Reshaping a nanobody against glutaredoxin 1

The target is glutaredoxin 1 from Pseudomonadota, one of a family of small thiol-based redox proteins. The binder is a 117-residue nanobody, numbered sequentially along its chain. Nothing here was tested at the bench: all structures and outcomes are computed predictions.

Target sequence: MITVYTKDFCPFCVQAKKQLDTMGFEYKEINIEADAKTRNWLIEQGHRTMPQIYHNGKLLVEGGAQGLAKLTEDEIRTLTGEFDFDISMKL

Starting nanobody: QVQLVESGGGLVQSGDSLRLSCTASGRSVSYQVVGWYRQAPGKRRELVADIDRYGGTYYADSVKGRFTISRDNTKDTVYLQMNSLKPEDTAVYYCNALDSYSSRFYWGKGTQVTVSS

Here is the predicted structure of the unmutated complex.
Amino acid sequence: MITVYTKDFCPFCVQAKKQLDTMGFEYKEINIEADAKTRNWLIEQGHRTMPQIYHNGKLLVEGGAQGLAKLTEDEIRTLTGEFDFDISMKL
Amino acid sequence: QVQLVESGGGLVQSGDSLRLSCTASGRSVSYQVVGWYRQAPGKRRELVADIDRYGGTYYADSVKGRFTISRDNTKDTVYLQMNSLKPEDTAVYYCNALDSYSSRFYWGKGTQVTVSS
Repeated sequence: MITVYTKDFCPFCVQAKKQLDTMGFEYKEINIEADAKTRNWLIEQGHRTMPQIYHNGKLLVEGGAQGLAKLTEDEIRTLTGEFDFDISMKL
Repeated sequence: QVQLVESGGGLVQSGDSLRLSCTASGRSVSYQVVGWYRQAPGKRRELVADIDRYGGTYYADSVKGRFTISRDNTKDTVYLQMNSLKPEDTAVYYCNALDSYSSRFYWGKGTQVTVSS
């Protein structure tokens, strides 16, 4: 499960969500505006910007929305394990 | 760019009160989530209190009932009122803001609070 940590009044949060929507990925959004514990957890992880994108409790990509924007649909599928890895390579 | 400045620290005796102030240069704190953190020597920095843009507050269990966070929009300042201070409250206190414009977290330089028994 992809998780997007967002805040109010956040153009990069909109950008990240729109990218995932356009590419057809399911995700949950956690808005941290009224959630001090989650904000503190993000700070403890060393993050300095919003949004942050996670998959199953692990950071999906460095650089938040800008980092996500550099990934293709196939790269995101690989990182989330949605890509079937039994595709054989024949030489 | 946002620059945060803390003030109001000092040396006091157990049971005394202090009020810390956090101000921002370049941008108002009125739209920001602002938190007070503290770091004692040899310990990790910990969240003490937090005020969101809508006025909602959070307090760590160790300070509930003794500390109050507040915002004064007319002075563009976030305060931490610290009552009934104990030696274990001794630390450098930092403010942190999540700036609405840049969506970045910013830290102040810190102010020392020392509570003697």

The site on the target combines a helical stretch, Ala36 to Ile43, with loops around Lys7 to Cys10, Ile32 to Ala34 and His47 to Met50. The nanobody meets it with its binding loops (CDR1, CDR2 and CDR3) and part of its framework. Each trial alters the best design so far, the reference, and is compared with it.

Introducing Ser100Tyr into CDR3 increases the binder's predicted affinity. Serine only grazes the target's Lys7 and Phe9, whereas tyrosine rests against Phe9 and makes a backbone hydrogen bond to Lys7. The binder's Tyr101 also reaches Phe9, as its Arg53 lets go. Aromatic rings pair well, which probably helps. This becomes the reference.

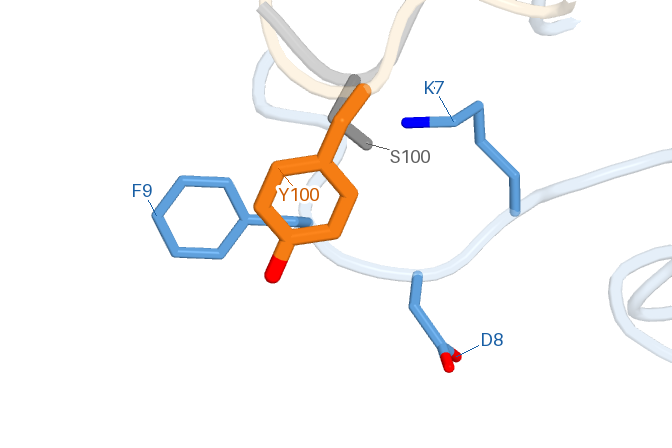
Ser100Tyr beside the target's Lys7, Asp8 and Phe9, with the old side chain gray, the new one orange and target residues blue. Throughout, dashed lines are the polar contacts of just the one model drawn; only those that persist from model to model count as bonds in the text.

With Ser103Tyr/Phe105Tyr in CDR3, the binder is predicted to bind far worse. In the reference, Ser103 hydrogen-bonds to the target's Lys7 and the backbone of Met50, while Phe105 lies against Ile43, Arg48 and Met50. The variant has no reliable modelled placement, so contacts cannot say which change is responsible.

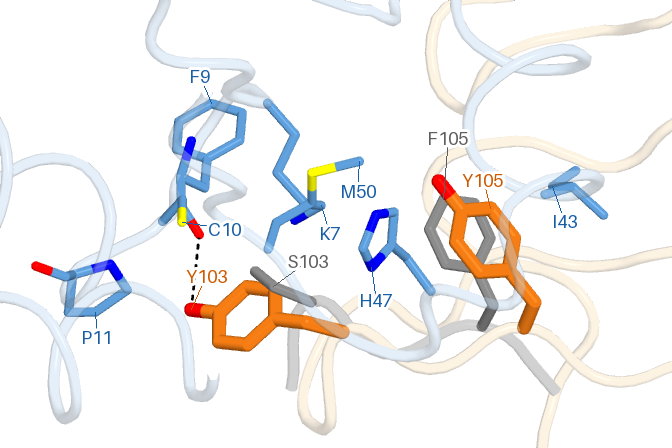
Ser103Tyr/Phe105Tyr near the target's Lys7, Ile43 and Met50.

Tyr100Ser/Tyr101Phe renders the binder a much weaker predicted partner. Both CDR3 positions lose their hold on the target's Phe9, and the hydrogen bonds from binder residues 100 and 103 to Lys7 disappear. The binder's Arg53 loses a salt bridge to Asp8 and ends up near the like-charged Lys7. Undoing the earlier gain at 100 is a likely contributor.

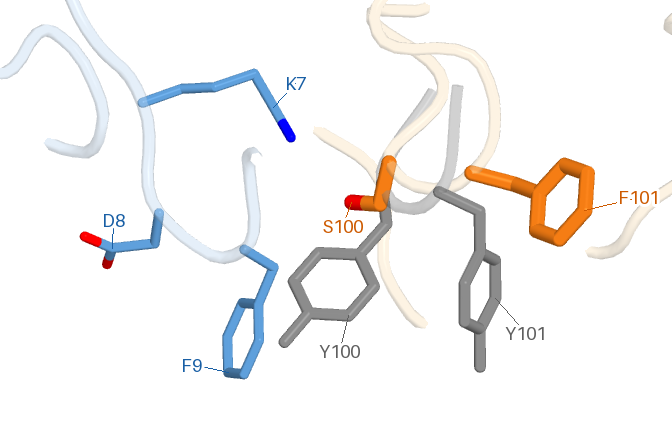
Tyr100Ser/Tyr101Phe with the target's Lys7, Asp8 and Phe9.

Carrying Tyr54Lys/Phe105Trp, the binder is expected to bind more readily. In CDR2, Tyr54 only brushed the target's Asp8, and lysine finds no lasting partner. In CDR3, Trp105 keeps phenylalanine's contacts, including a backbone hydrogen bond with the target's Arg48, and extends to Ile32, Leu42 and Thr49. The larger ring plausibly fills this mostly hydrophobic patch better, though it is not tested alone. Both changes enter the reference.

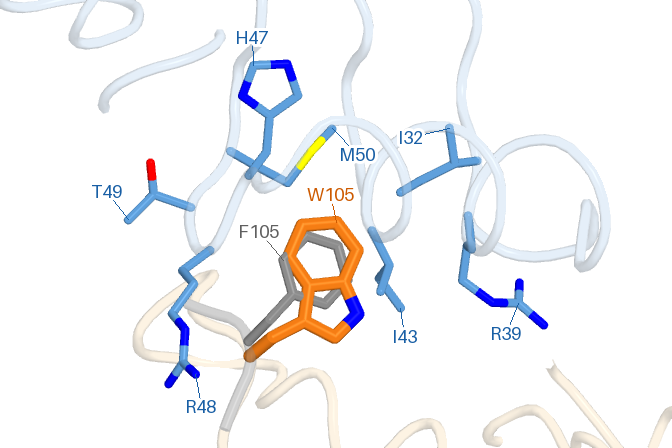
Phe105Trp among the target's Ile32, Ile43, Arg48, Thr49 and Met50.

Predicted binding after Asp50Phe/Tyr101Val is far weaker. The binder's Asp50, in CDR2, had formed a salt bridge with the target's Arg39 and touched Ala36, while Tyr101 lay against Phe9. Phenylalanine cannot supply the charge, nor valine the ring, but with no dependable structure for the variant these remain guesses at the cause.

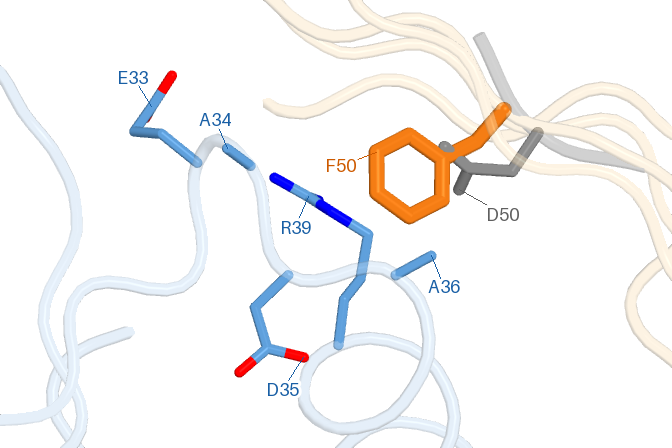
Asp50Phe near the target's Ala36 and Arg39.

For Asp50Met/Leu98Asp, predicted binding is much lower. Methionine still touches the target's Ala36 but cannot form the salt bridge with Arg39. In CDR3, Leu98 had leaned on the target's Lys7; aspartate instead sits near the similarly negative Glu33. The binder's Tyr100 and Ser103 also lose their hydrogen bonds to Lys7. Lost attraction and added repulsion could both contribute.

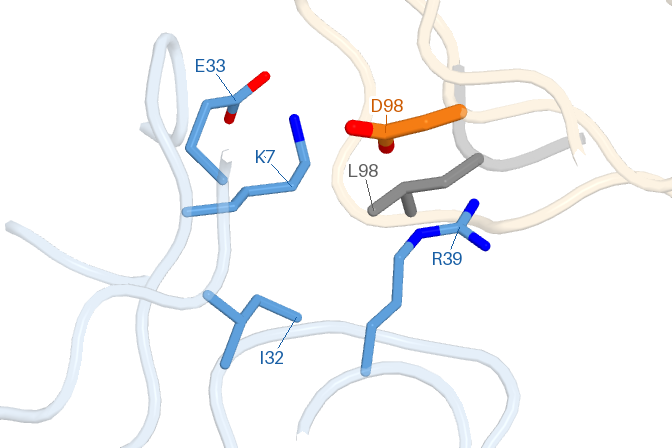
Leu98Asp with the target's Lys7, Glu33 and Arg39.

Introducing Tyr100His/Tyr101Trp sharply decreases predicted affinity. His100 keeps the backbone hydrogen bond to the target's Lys7 and the contact with Phe9, but misses Asp8, which Tyr100 touches in the current reference. Trp101 slips off Phe9. Being aromatic seems insufficient here; ring size and shape probably matter too.

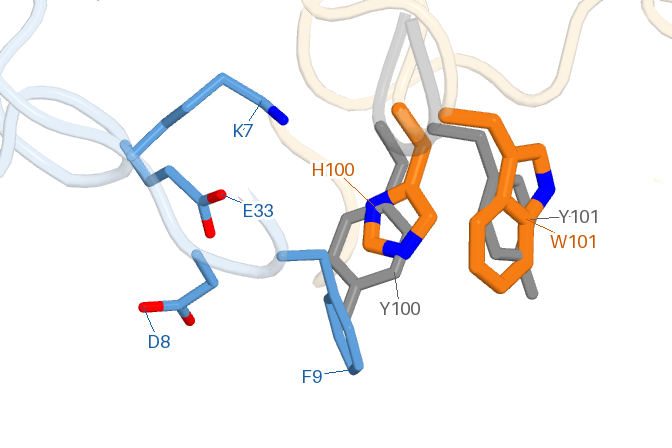
Tyr100His/Tyr101Trp beside the target's Lys7, Asp8 and Phe9.

With Arg53His/Leu98Tyr in place, the binder is predicted to bind far worse. Arg53, in CDR2, had formed salt bridges with the target's Asp8 and Glu33, a poor job for the shorter, mostly neutral histidine. Tyrosine adds bulk where Leu98 met Lys7. The modelled complex is too uncertain to confirm either explanation.

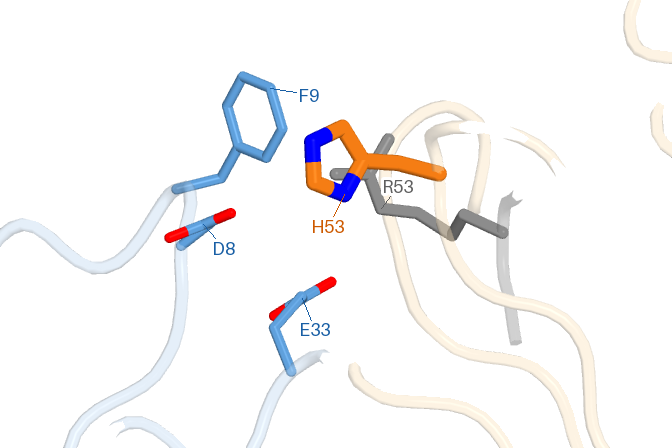
Arg53His near the target's Asp8, Phe9 and Glu33.

Val33Tyr/Tyr101His/Arg104His makes predicted binding much weaker. In CDR1, Tyr33 keeps valine's contact with the target's Arg39 and adds Ile43, while the binder's Gln32 gains hydrogen bonds to Lys7 and Asp8. But His101 leaves Phe9, His104 only skims Thr49 where arginine rested on it, and the binder's Arg53 loses its salt bridge to Glu33. The new contacts apparently cannot repay the losses.

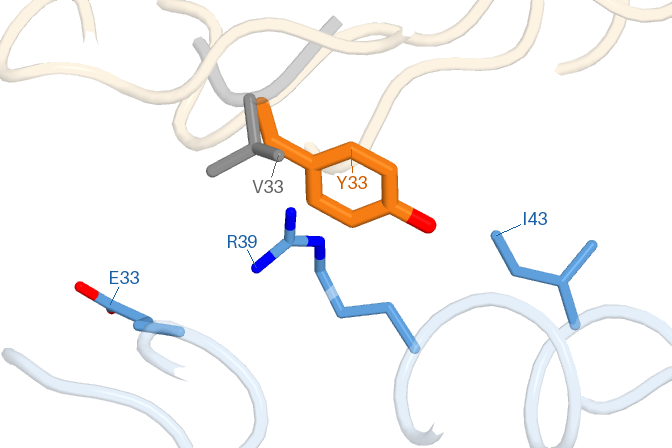
Val33Tyr with the target's Glu33, Arg39 and Ile43.

Given Tyr58Arg/Arg104Phe, the binder is expected to bind far less readily. In CDR2, Tyr58 covers the target's Ala36 and Lys37; arginine keeps only Ala36, and its positive charge may be unwelcome near that lysine. Phe104 still touches the target's Thr49. Elsewhere, the binder's Asp50 loses Ala36 and its Tyr100 loses Asp8, suggesting a small shift across the interface.

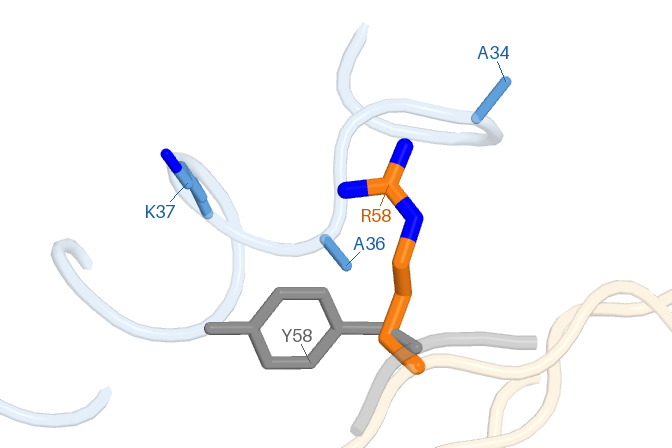
Tyr58Arg beside the target's Ala36 and Lys37.

Modelled binding after Asp50His/Tyr58Glu is far weaker. These changes remove the acid that paired with the target's Arg39 and the ring that covered Ala36 and Lys37. Glutamate might seem a natural partner for that lysine, but no trustworthy placement emerges, so the effects cannot be separated.

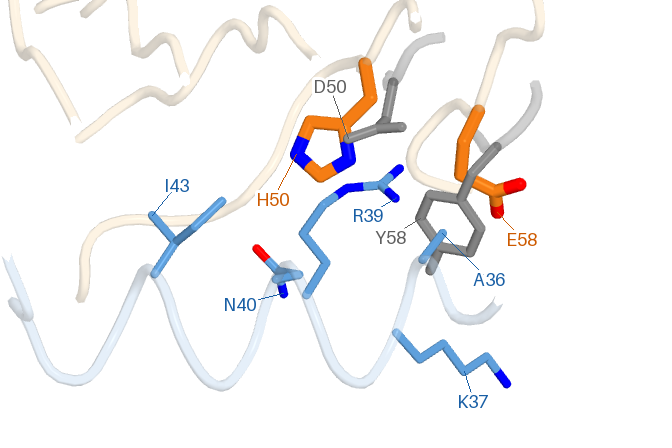
Asp50His/Tyr58Glu near the target's Ala36, Lys37 and Arg39.

For Tyr58Ala/Tyr100Trp/Ser103Tyr, predicted binding is much lower. Ala58 hardly reaches the target's Ala36. Trp100 keeps Phe9 but loses Asp8 and the hydrogen bond to Lys7. Tyr103 retains its backbone bond with Met50, but trades Lys7 for Phe12 and Thr49. Loosening the hold on the target's Lys7 may be part of the cost.

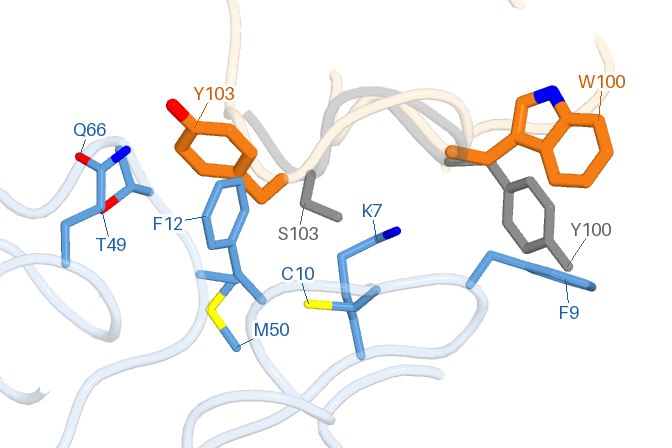
Ser103Tyr and Tyr100Trp around the target's Lys7, Phe9, Phe12 and Met50.

Introducing Ser103Gly decreases predicted affinity. The backbone hydrogen bond with the target's Met50 survives, but the bond and contact with Lys7 vanish, and the binder's Tyr100 loses Asp8. As a lone change, this shows that serine contributes, probably through its small hydroxyl-bearing side chain, and perhaps by keeping the loop stiffer than glycine does.

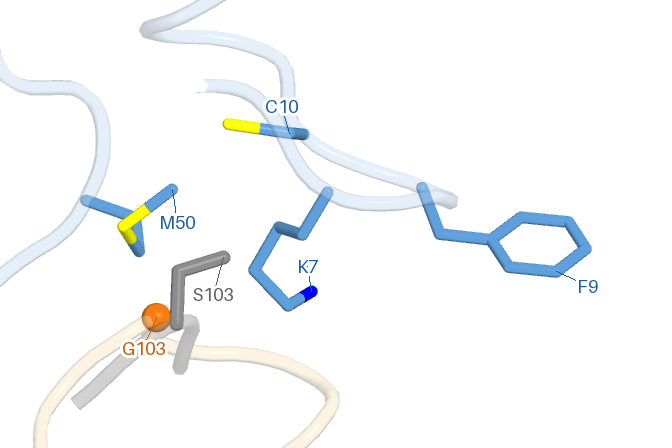
Ser103Gly with the target's Lys7 and Met50.

With Gln32Leu/Val33Ile/Tyr101Phe in place, the binder is predicted to bind better. Neither glutamine nor leucine at CDR1 position 32 holds the target steadily. The slightly larger Ile33 keeps the target's Arg39 and also reaches its Glu33. Phe101 meets Phe9 as tyrosine did, so that contact needs no hydroxyl. Isoleucine's reach is a plausible benefit, though not isolated. All three changes join the reference.

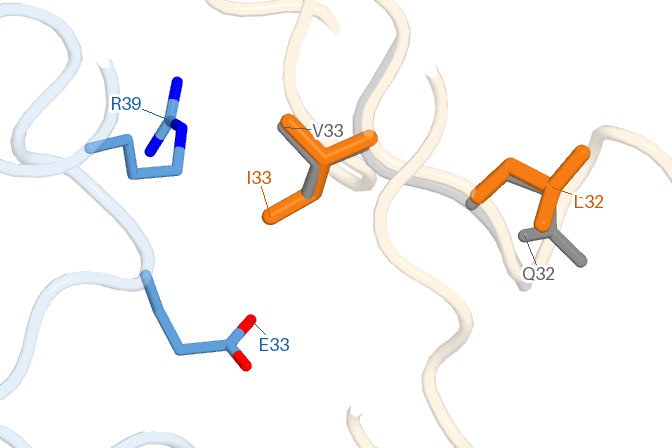
Val33Ile and Gln32Leu near the target's Glu33 and Arg39.

Arg53Gln/Ser103Asp renders the binder far less potent in prediction. Neutral glutamine loses the salt bridges to the target's Asp8 and Glu33. Asp103 could in principle pair with Lys7, yet it loses that contact and touches Phe12, keeping the Met50 backbone bond. A new backbone hydrogen bond from the binder's Ser102 to Lys7 apparently does not compensate.

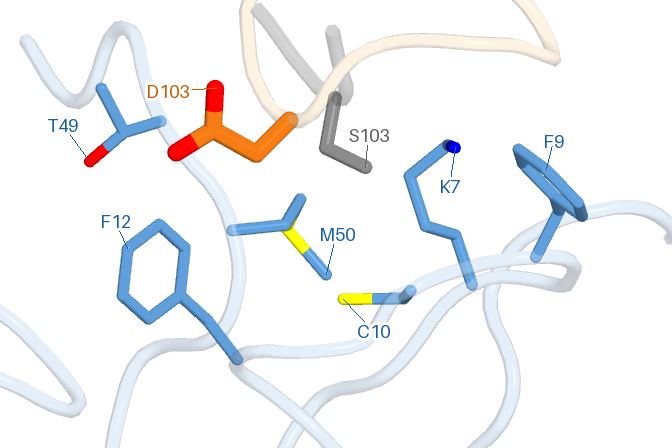
Ser103Asp among the target's Lys7, Phe12 and Met50.

Carrying Ile33Val/Tyr100Thr, the binder is expected to bind less readily. Valine gives up the target's Glu33. Thr100 preserves the Lys7 backbone bond and the Phe9 contact but misses Asp8, and the binder's Phe101 comes off Phe9 as Arg53 moves onto it. Both smaller side chains cover less surface, which may explain the decline.

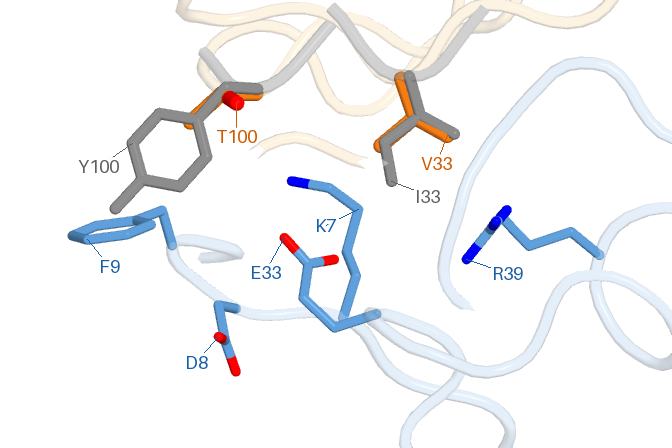
Tyr100Thr and Ile33Val with the target's Asp8, Phe9, Glu33 and Arg39.

Predicted binding after Arg53Lys/Phe101Leu is far weaker. Lysine keeps the positive charge yet holds neither of the target's acids, Asp8 and Glu33, and Leu101 loses Phe9. Charge alone seems insufficient at binder position 53, where arginine's longer reach and broad tip may be what spans the acids.

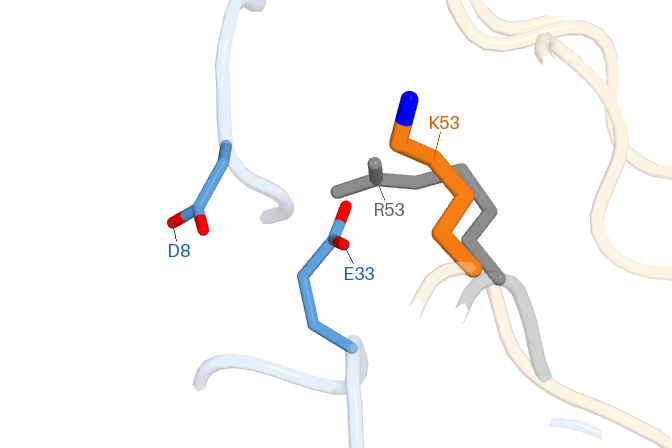
Arg53Lys near the target's Asp8 and Glu33.

For Tyr58Phe/Leu98Ile, predicted binding is much lower. Phe58 still covers the target's Ala36 and Lys37, while Ile98 keeps Lys7 and adds Arg39. New backbone hydrogen bonds appear elsewhere, but the binder's Ser103 loses Lys7 and its Asp50 loses Ala36. The contacts do not fully explain so large a drop from such conservative changes.

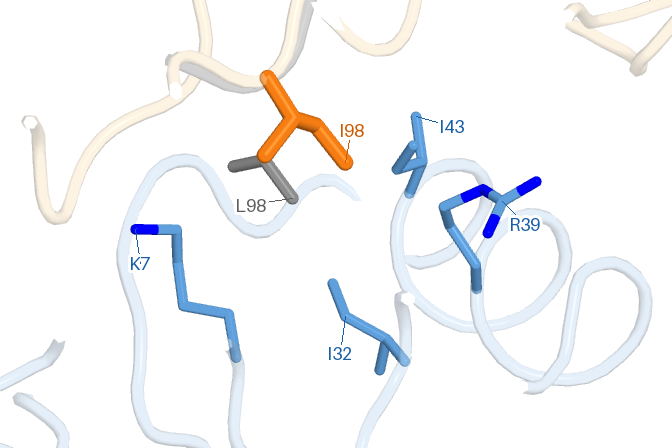
Leu98Ile with the target's Lys7, Ile32, Arg39 and Ile43.

The best design overall carries Gln32Leu/Val33Ile/Tyr54Lys/Ser100Tyr/Tyr101Phe/Phe105Trp. It is predicted to bind far better than the starting nanobody, with a confidently modelled interface.

Final nanobody: QVQLVESGGGLVQSGDSLRLSCTASGRSVSYLIVGWYRQAPGKRRELVADIDRKGGTYYADSVKGRFTISRDNTKDTVYLQMNSLKPEDTAVYYCNALDYFSSRWYWGKGTQVTVSS

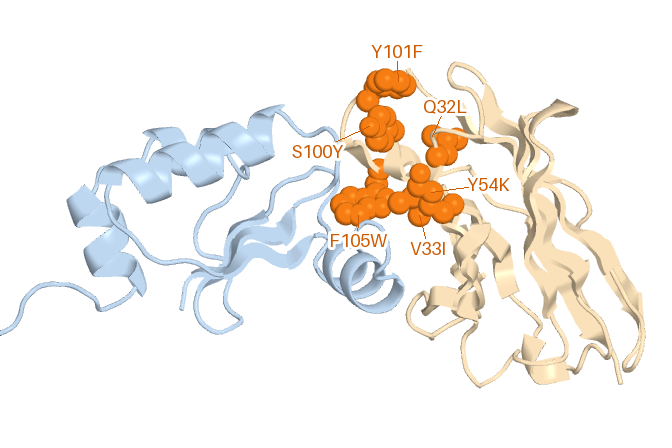
The final complex, target pale blue and binder pale orange, with side chains that differ from the start as orange spheres.

For this target, the predictions favor a CDR3 with tyrosine at 100 and phenylalanine or tyrosine at 101 against the target's Phe9, and tryptophan at 105 in the patch around Ile43 and Met50. The binder's Leu98 and Ser103 hold the target's Lys7, its Arg104 rests on Thr49, and the backbone at 103 and 105 pairs with Met50 and Arg48.

Outside CDR3, they favor aspartate at binder position 50 for the target's Arg39, arginine at 53 for Asp8 and Glu33, tyrosine at 58 over Ala36 and Lys37, and a moderately sized hydrophobic residue such as isoleucine at 33. The framework's Tyr37, Leu47 and Trp107, never varied, meet the target's Asn40 and Ile43.

The predictions argue against breaking the salt bridges, placing an acid at binder position 98, or replacing Tyr100 or Ser103, even when new contacts appear in exchange. Most changes came in groups, so the evidence at individual positions is firmest for Tyr100 and Ser103.